The target was alpha-tocopherol transfer protein from Cacopsylla melanoneura.

Target sequence: MALIPPDTAQRKAILSAMNATEDDIDSSKKLLREWLNQNPHLPQNISDNNLYTFVVQSKNRMQKAKDWMESYYTRHLSGLPDIFANLDPADPEIQESFDIASLAVCRQMTPEGQRIQIFRLQDADASKYIPMATAKRTYMIMDIRFTEEPREGGEVVIFDMTEFSLEHLVKLTPMHVKRMIQSLKVVPLRLKKLIFINAPSMMDTLFMILKTFLDEKLKKRLYVYSGDHTNLYQHVPKHILPREYGGDDLPMTELSEYWRSRLLKARDWFLDETVQQADESKRIGDIKRRLGQDIFGVEGSFKNILID

Starting minibinder sequence: RRVFANNKFYTGELDLDSPEDRVVLRFIFELLVIEYGVLPDEDAVMRFDDDGDLVFTVNGEEYNRMIRID

Structure prediction before any mutation:
Amino acid sequence: MALIPPDTAQRKAILSAMNATEDDIDSSKKLLREWLNQNPHLPQNISDNNLYTFVVQSKNRMQKAKDWMESYYTRHLSGLPDIFANLDPADPEIQESFDIASLAVCRQMTPEGQRIQIFRLQDADASKYIPMATAKRTYMIMDIRFTEEPREGGEVVIFDMTEFSLEHLVKLTPMHVKRMIQSLKVVPLRLKKLIFINAPSMMDTLFMILKTFLDEKLKKRLYVYSGDHTNLYQHVPKHILPREYGGDDLPMTELSEYWRSRLLKARDWFLDETVQQADESKRIGDIKRRLGQDIFGVEGSFKNILID
Amino acid sequence: RRVFANNKFYTGELDLDSPEDRVVLRFIFELLVIEYGVLPDEDAVMRFDDDGDLVFTVNGEEYNRMIRID
């Protein structure tokens, strides 16, 4: 059930969008490793795949790649501990999150080399719903994907709001939403589209008002549909979607259970702080305080949360 | 200082007697508290005015108004 890596045409589309050749990326990866060696607080055994991920996701912008490495390996200090701290796949909240909601990653990329992930509730019982645990699980899956997909053209995130009820809305506060938006800046993620389908009518006014407070990039990438999954077909090829959405990929639950298994198999890797986390005792200078306070712990307006 | 930066419009009918609409309005209220950095000891109020506009005040000062469109 593994993700299908980009084919020749998809790789060409990914590189073209960043105006870079394979040789350019190889050179940048070498420079990024040299920079990493000069920053002993960061994990020194970061794989070449991970370095390529930072180079590609930053579109070969070296300062952005460095900034993202810093934020990513200090994510446990980001002011978002309910998403990025204590990353244990065996945590009961994480395991239960898979029972409550499926999270699928489509096994095929779009022609542009974009990866599609889809979230859908599987259990209508809102008493079990923990919004931040579902976000945490999503980012743990992405942690694995950052090691395995060194070439990706961005992310399309789909929320199927079937089964989302008033009782779920009571549990999903504006502060939770703000923190979820803030989290997009922490990891090397290029969000291309954020799509909601089957949105219940109670959400119409909420989305309208929330949009007025979002930064212009995020607002332009946000698509909200009260209608069903056929609205996805203008955004992504139908055939790469899961069975429930009229595509040829596996059913949502099978795709989601694959990732539950992958997380559990990677448990030792998640718990190994020498791979996962900066060691602040080795940091040269005072840069660590600025990243934890200024970038990820921002209070106030949603519009101050600028995405890439 | 008045923060009337968002002349945004909403359509539809929100009803304080509707349980669903009360949850929606509470979400909107909390969102505005976050957006404007309202402190715990400040008096934040959200209400409908005579025109049906949704008005958000802090310590009696209007910070946001969402103008209703029919």

All structures and binding outcomes described here were computed rather than measured.

## Mutant 1

With lysine in place of Val24 and aspartate in place of Glu42, predicted binding was stronger. In the binder's first helix, Val24 had touched target Leu206, whereas Lys24 lay against Thr205 and Met208, perhaps using the hydrocarbon portion of its long side chain. Loop position 42 had no stable contact before or after. The pose also changed, and neither substitution could be credited alone. This mutant became the current lead.

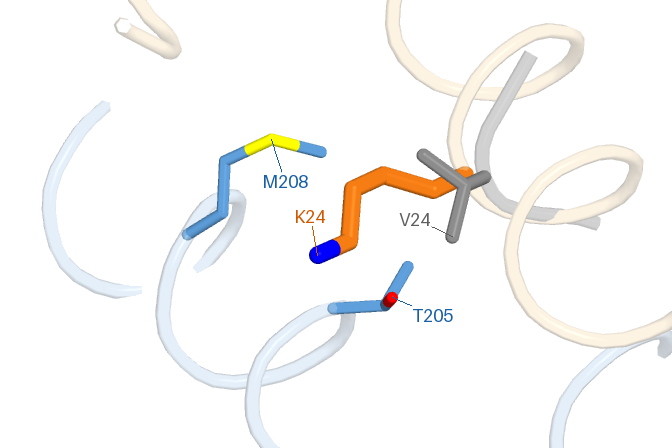
Lysine in place of Val24 (old side chain gray, new orange) with target Thr205 and Met208 (blue), the old binder overlaid on the new pose. The close-ups each come from a single predicted structure, whose polar contacts are dashed; the description keeps to bonds found in a majority of the models.

## Mutant 2

Leucine in place of Phe27 made the modelled interaction much weaker. From the first helix, the phenyl ring had contacted target Leu169, Val170, Leu172, Thr173, Pro174, Thr205 and Ile209. The mutant could not be placed reliably, suggesting that this largely nonpolar site needed more than hydrophobicity alone.

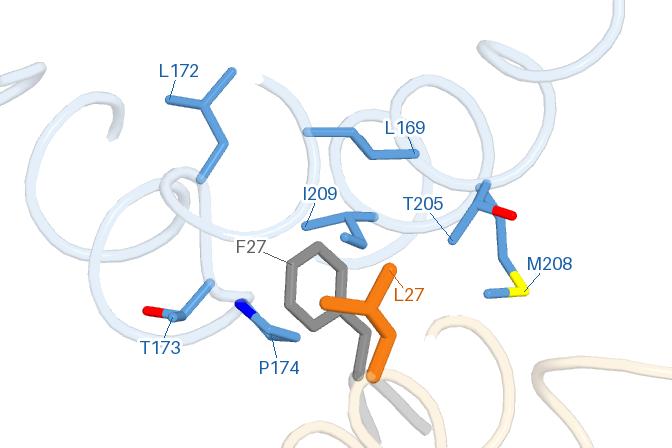
Leucine in place of Phe27, with target residues including Leu169, Pro174 and Ile209.

## Mutant 3

Methionine in place of Arg26 left predicted affinity essentially unchanged. This first-helix arginine had only grazed target Val170 and Phe302, while methionine met Ile305. Binder Val45 gained contact with target Leu306, but binder Ile34 lost target Pro174, and the changes may have offset each other. The current lead was kept.

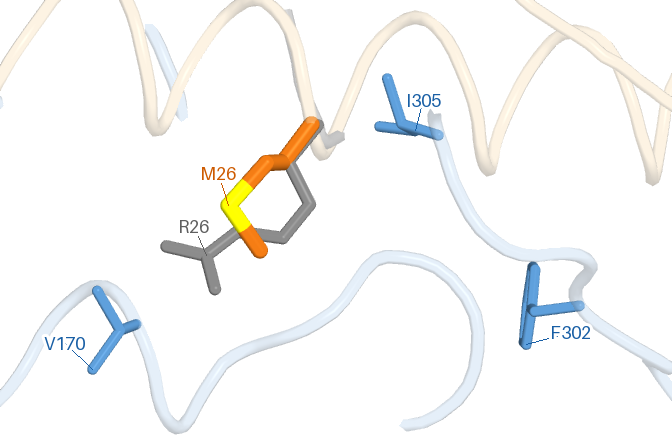
Methionine in place of Arg26, with target Val170, Phe302 and Ile305.

## Mutant 4

Carrying valine in place of Phe27 and leucine in place of Val45, this mutant was expected to be a weaker binder. Val27 retained target Pro174, Thr205 and Ile209 and added Met208, but lost Leu169, Val170, Leu172 and Thr173, as might be expected of a shorter side chain. In the binder's third strand, Leu45 lost valine's contact with target Asn304. Either substitution could have contributed.

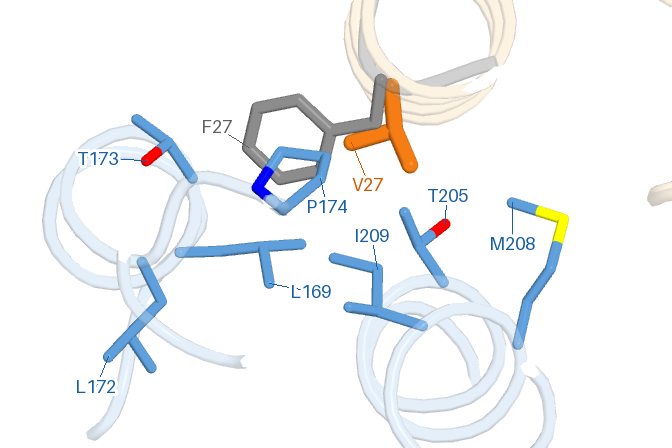
Valine in place of Phe27, with target residues including Pro174, Thr205 and Ile209.

## Mutant 5

Predicted binding was about the same with tyrosine in place of Arg47. The arginine, in the third strand, had rested against target Leu306, whereas tyrosine found no lasting partner. That contact seemed dispensable, and the substitution was not retained.

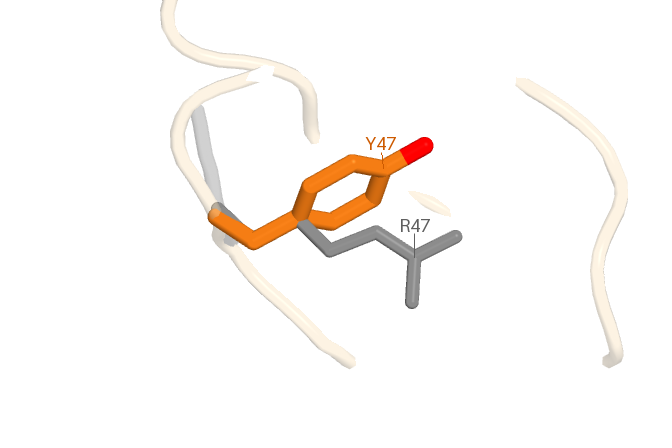
Tyrosine in place of Arg47, the old binder overlaid on the new pose, with no target residue near enough to draw.

## Mutant 6

With serine in place of Arg26 and histidine in place of Phe27, predicted affinity decreased sharply. No dependable pose emerged. Histidine's smaller, polar ring plausibly suited the surface around target Leu169 and Ile209 poorly, although the effect of shortening the marginally engaged Arg26 could not be separated.

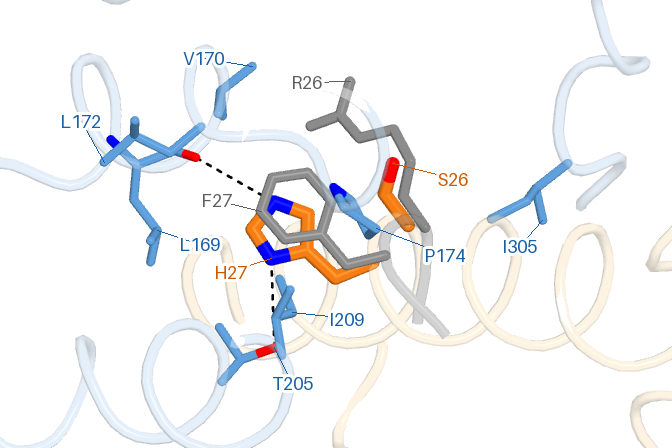
Serine in place of Arg26 and histidine in place of Phe27, with target residues including Val170, Pro174 and Ile305.

## Mutant 7

Serine in place of both Lys24 and Phe27 gave far weaker predicted binding. The binder's position became uncertain. Small polar side chains probably could not replace either lysine's reach to target Thr205 and Met208 or the ring's broad nonpolar contact.

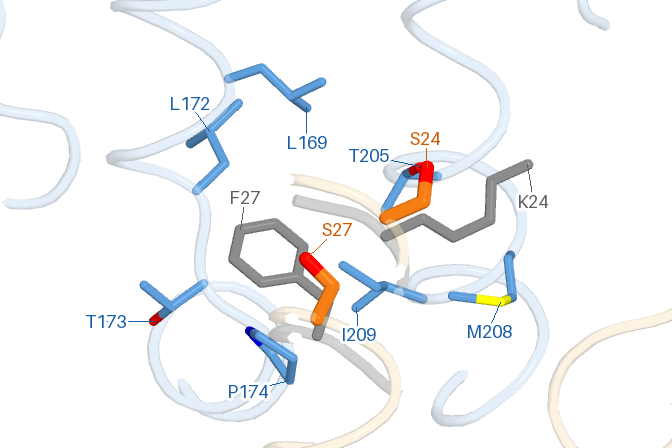
Serine in place of Lys24 and Phe27, with target residues including Pro174, Thr205 and Met208.

## Mutant 8

The modelled interaction got weaker with leucine in place of Glu30. This first-helix glutamate had touched target Pro174 and Phe302, and leucine kept only Pro174. Despite those nonpolar neighbors, the position may have favored a charged, flexible side chain.

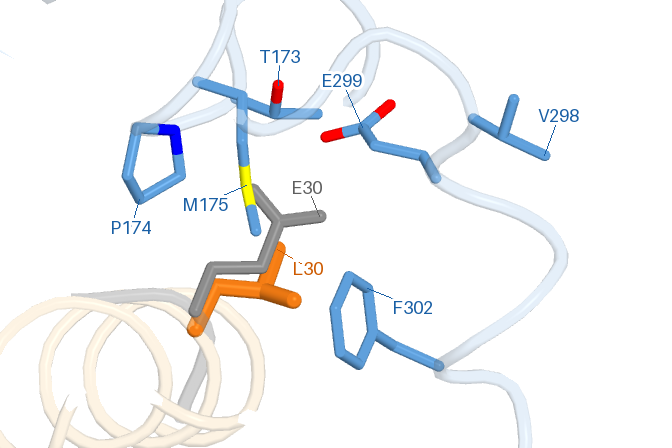
Leucine in place of Glu30, with target residues including Pro174 and Phe302.

## Mutant 9

Arginine in place of Tyr10, together with methionine in place of Phe27, decreased predicted affinity. In the second strand, tyrosine's contact with target Met208 became marginal with arginine. Met27 held only target Leu169, Thr205 and Ile209. Binder Phe9 also lost target Thr212, and binder Val23 lost target Leu169.

New contacts joined binder Thr11 to target Met208 and binder Lys24 to target Met202, and the backbone of binder Glu13 hydrogen-bonded to target Asp204. These apparently did not compensate for the losses, which could not be assigned to either substitution alone.

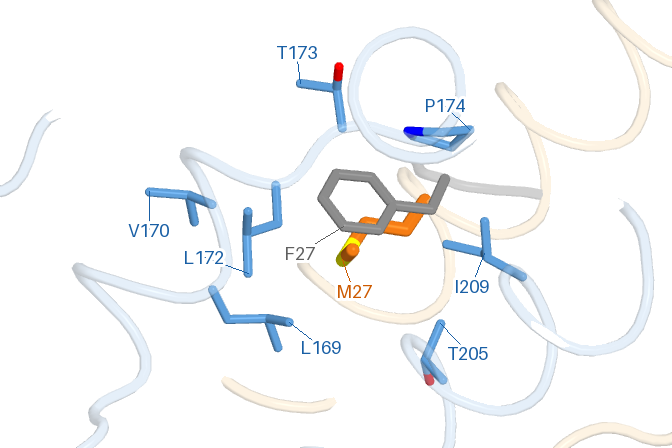
Methionine in place of Phe27, with target residues including Leu169, Thr205 and Ile209.

## Mutant 10

Phenylalanine in place of Ile34 made little difference to predicted binding. From the first helix, isoleucine had contacted target Pro174, Met175 and Phe213. The ring kept Phe213 but exchanged the others for Lys178, seemingly an even trade. The current lead was unchanged.

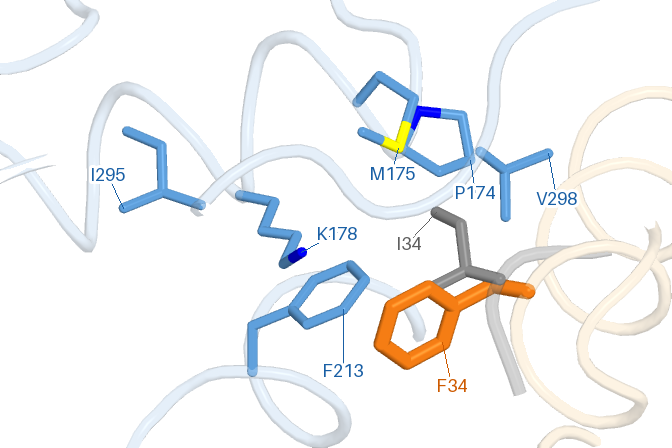
Phenylalanine in place of Ile34, with target residues including Pro174, Lys178 and Phe213.

## Mutant 11

With tyrosine in place of Phe27, the design was expected to be a much weaker binder. Adding just a hydroxyl left it without a reliable pose. The site around target Leu169, Pro174 and Ile209 may have lacked room or a hydrogen-bonding partner for that group.

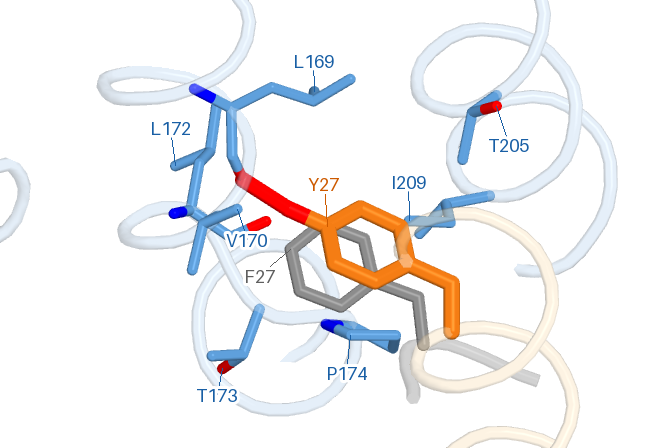
Tyrosine in place of Phe27, with target residues including Leu169, Pro174 and Ile209.

## Mutant 12

Predicted affinity increased with methionine in place of Ile34. Methionine touched the same target residues, Pro174, Met175 and Phe213, while binder Leu31 lost target Met208, so the contacts did not explain the gain. A flexible, unbranched chain may have fitted this patch better than isoleucine or phenylalanine. This mutant became the current lead, also carrying Lys24 and Asp42.

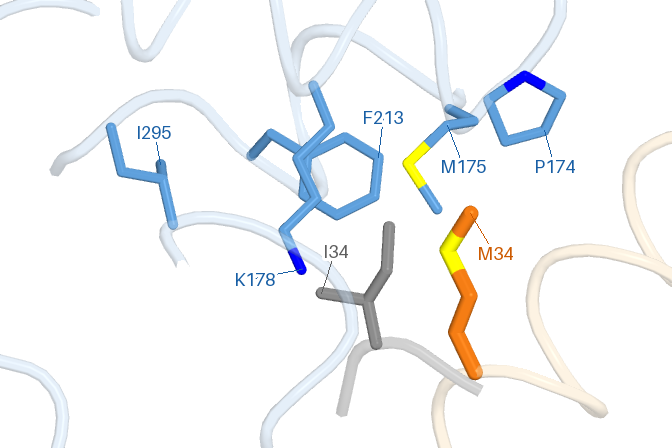
Methionine in place of Ile34, with target residues including Pro174, Met175 and Phe213.

## Mutant 13

Valine in place of Glu62 left the modelled interaction about as strong as before. Neither residue at this fifth-strand position engaged the target consistently, which probably made the loss of charge unimportant. The substitution was not carried forward.

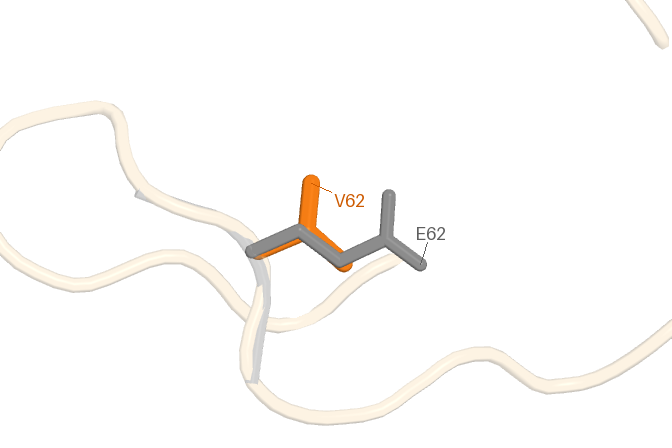
Valine in place of Glu62, the old binder overlaid on the new pose, with no target residue near enough to draw.

## Mutant 14

Predicted binding was far weaker with tyrosine in place of Glu30. Both side chains touched target Pro174, leaving the drop unexplained by contacts. Like leucine, tyrosine removed the negative charge and added bulk, either of which may have mattered.

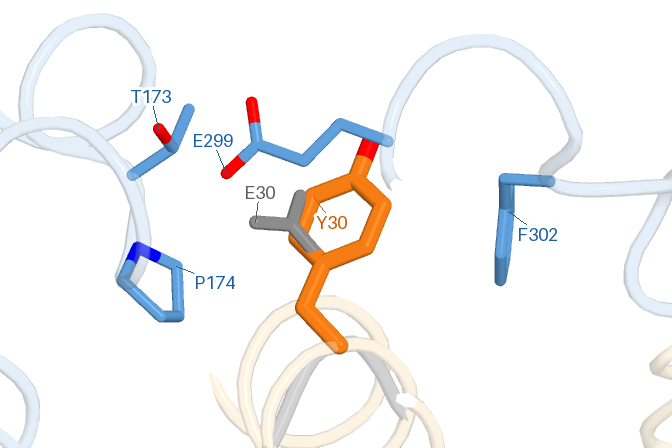
Tyrosine in place of Glu30, the old binder overlaid on the new pose, with target Thr173, Pro174, Glu299 and Phe302.

## Mutant 15

Phenylalanine in place of both Tyr10 and Met66 produced no appreciable change in predicted affinity. Phe10 preserved the contact with target Met208, suggesting that the hydroxyl was unnecessary. Position 66, in the fifth strand, had no persistent target contact with either residue. Neither substitution was kept.

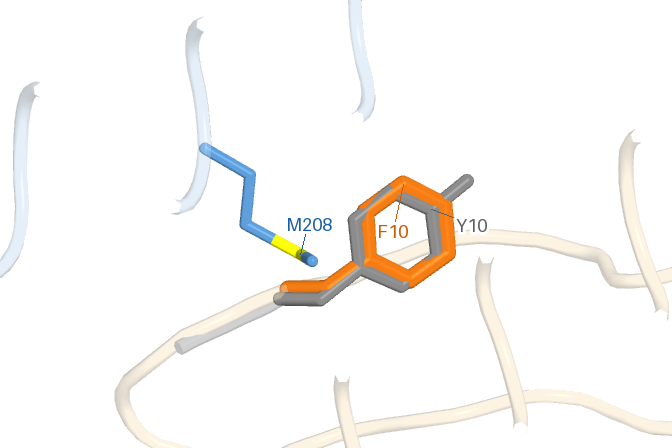
Phenylalanine in place of Tyr10, with target Met208.

## Mutant 16

With lysine in place of Ile28 and valine in place of Leu31, the modelled interaction got much weaker. Both positions lay in the first helix. Lys28 still touched target Met208, while Val31 kept Pro174 but lost Phe213. Binder Phe9 and Lys24 also lost target Thr212 and Met208, respectively. A charge beside a nonpolar surface and a shortened side chain may both have loosened the fit.

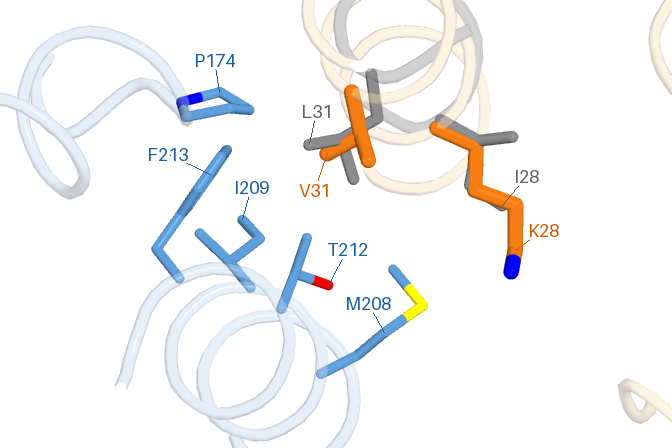
Lysine in place of Ile28 and valine in place of Leu31, with target residues including Pro174, Met208 and Phe213.

## Final design

Mutant 12 was the best overall, combining Lys24, Met34 and Asp42. Its interface was modelled with confidence, and it was expected to be a much stronger binder than the starting design.

Final sequence: RRVFANNKFYTGELDLDSPEDRVKLRFIFELLVMEYGVLPDDDAVMRFDDDGDLVFTVNGEEYNRMIRID

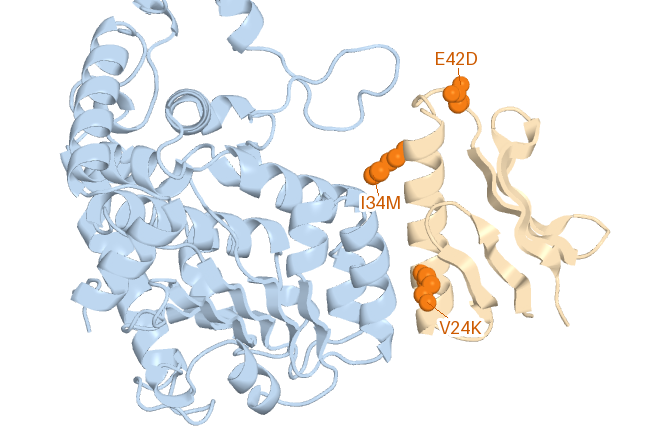
The final complex, with the target pale blue, the binder pale orange and side chains differing from the start as orange spheres.

## Target preferences

The predictions favored a binder helix lying against a largely nonpolar target surface, centered on binder Phe27 among target Leu169, Pro174, Thr205 and Ile209. Along that helix, they favored methionine at 34 against target Pro174, Met175 and Phe213, and glutamate at 30 beside Pro174. Lysine at 24, nonpolar Ile28 and Leu31, and an aromatic ring at 10 also appeared suitable, though these were varied only in pairs of substitutions. Binder Phe9, Glu20 and Val23 completed the interface but were never varied.

Substitutions at binder positions 26, 47, 62 and 66 offered no predicted benefit. The predictions argued against replacing Phe27, even with tyrosine, against leucine or tyrosine at 30, and against combining a charge at 28 with a shorter side chain at 31.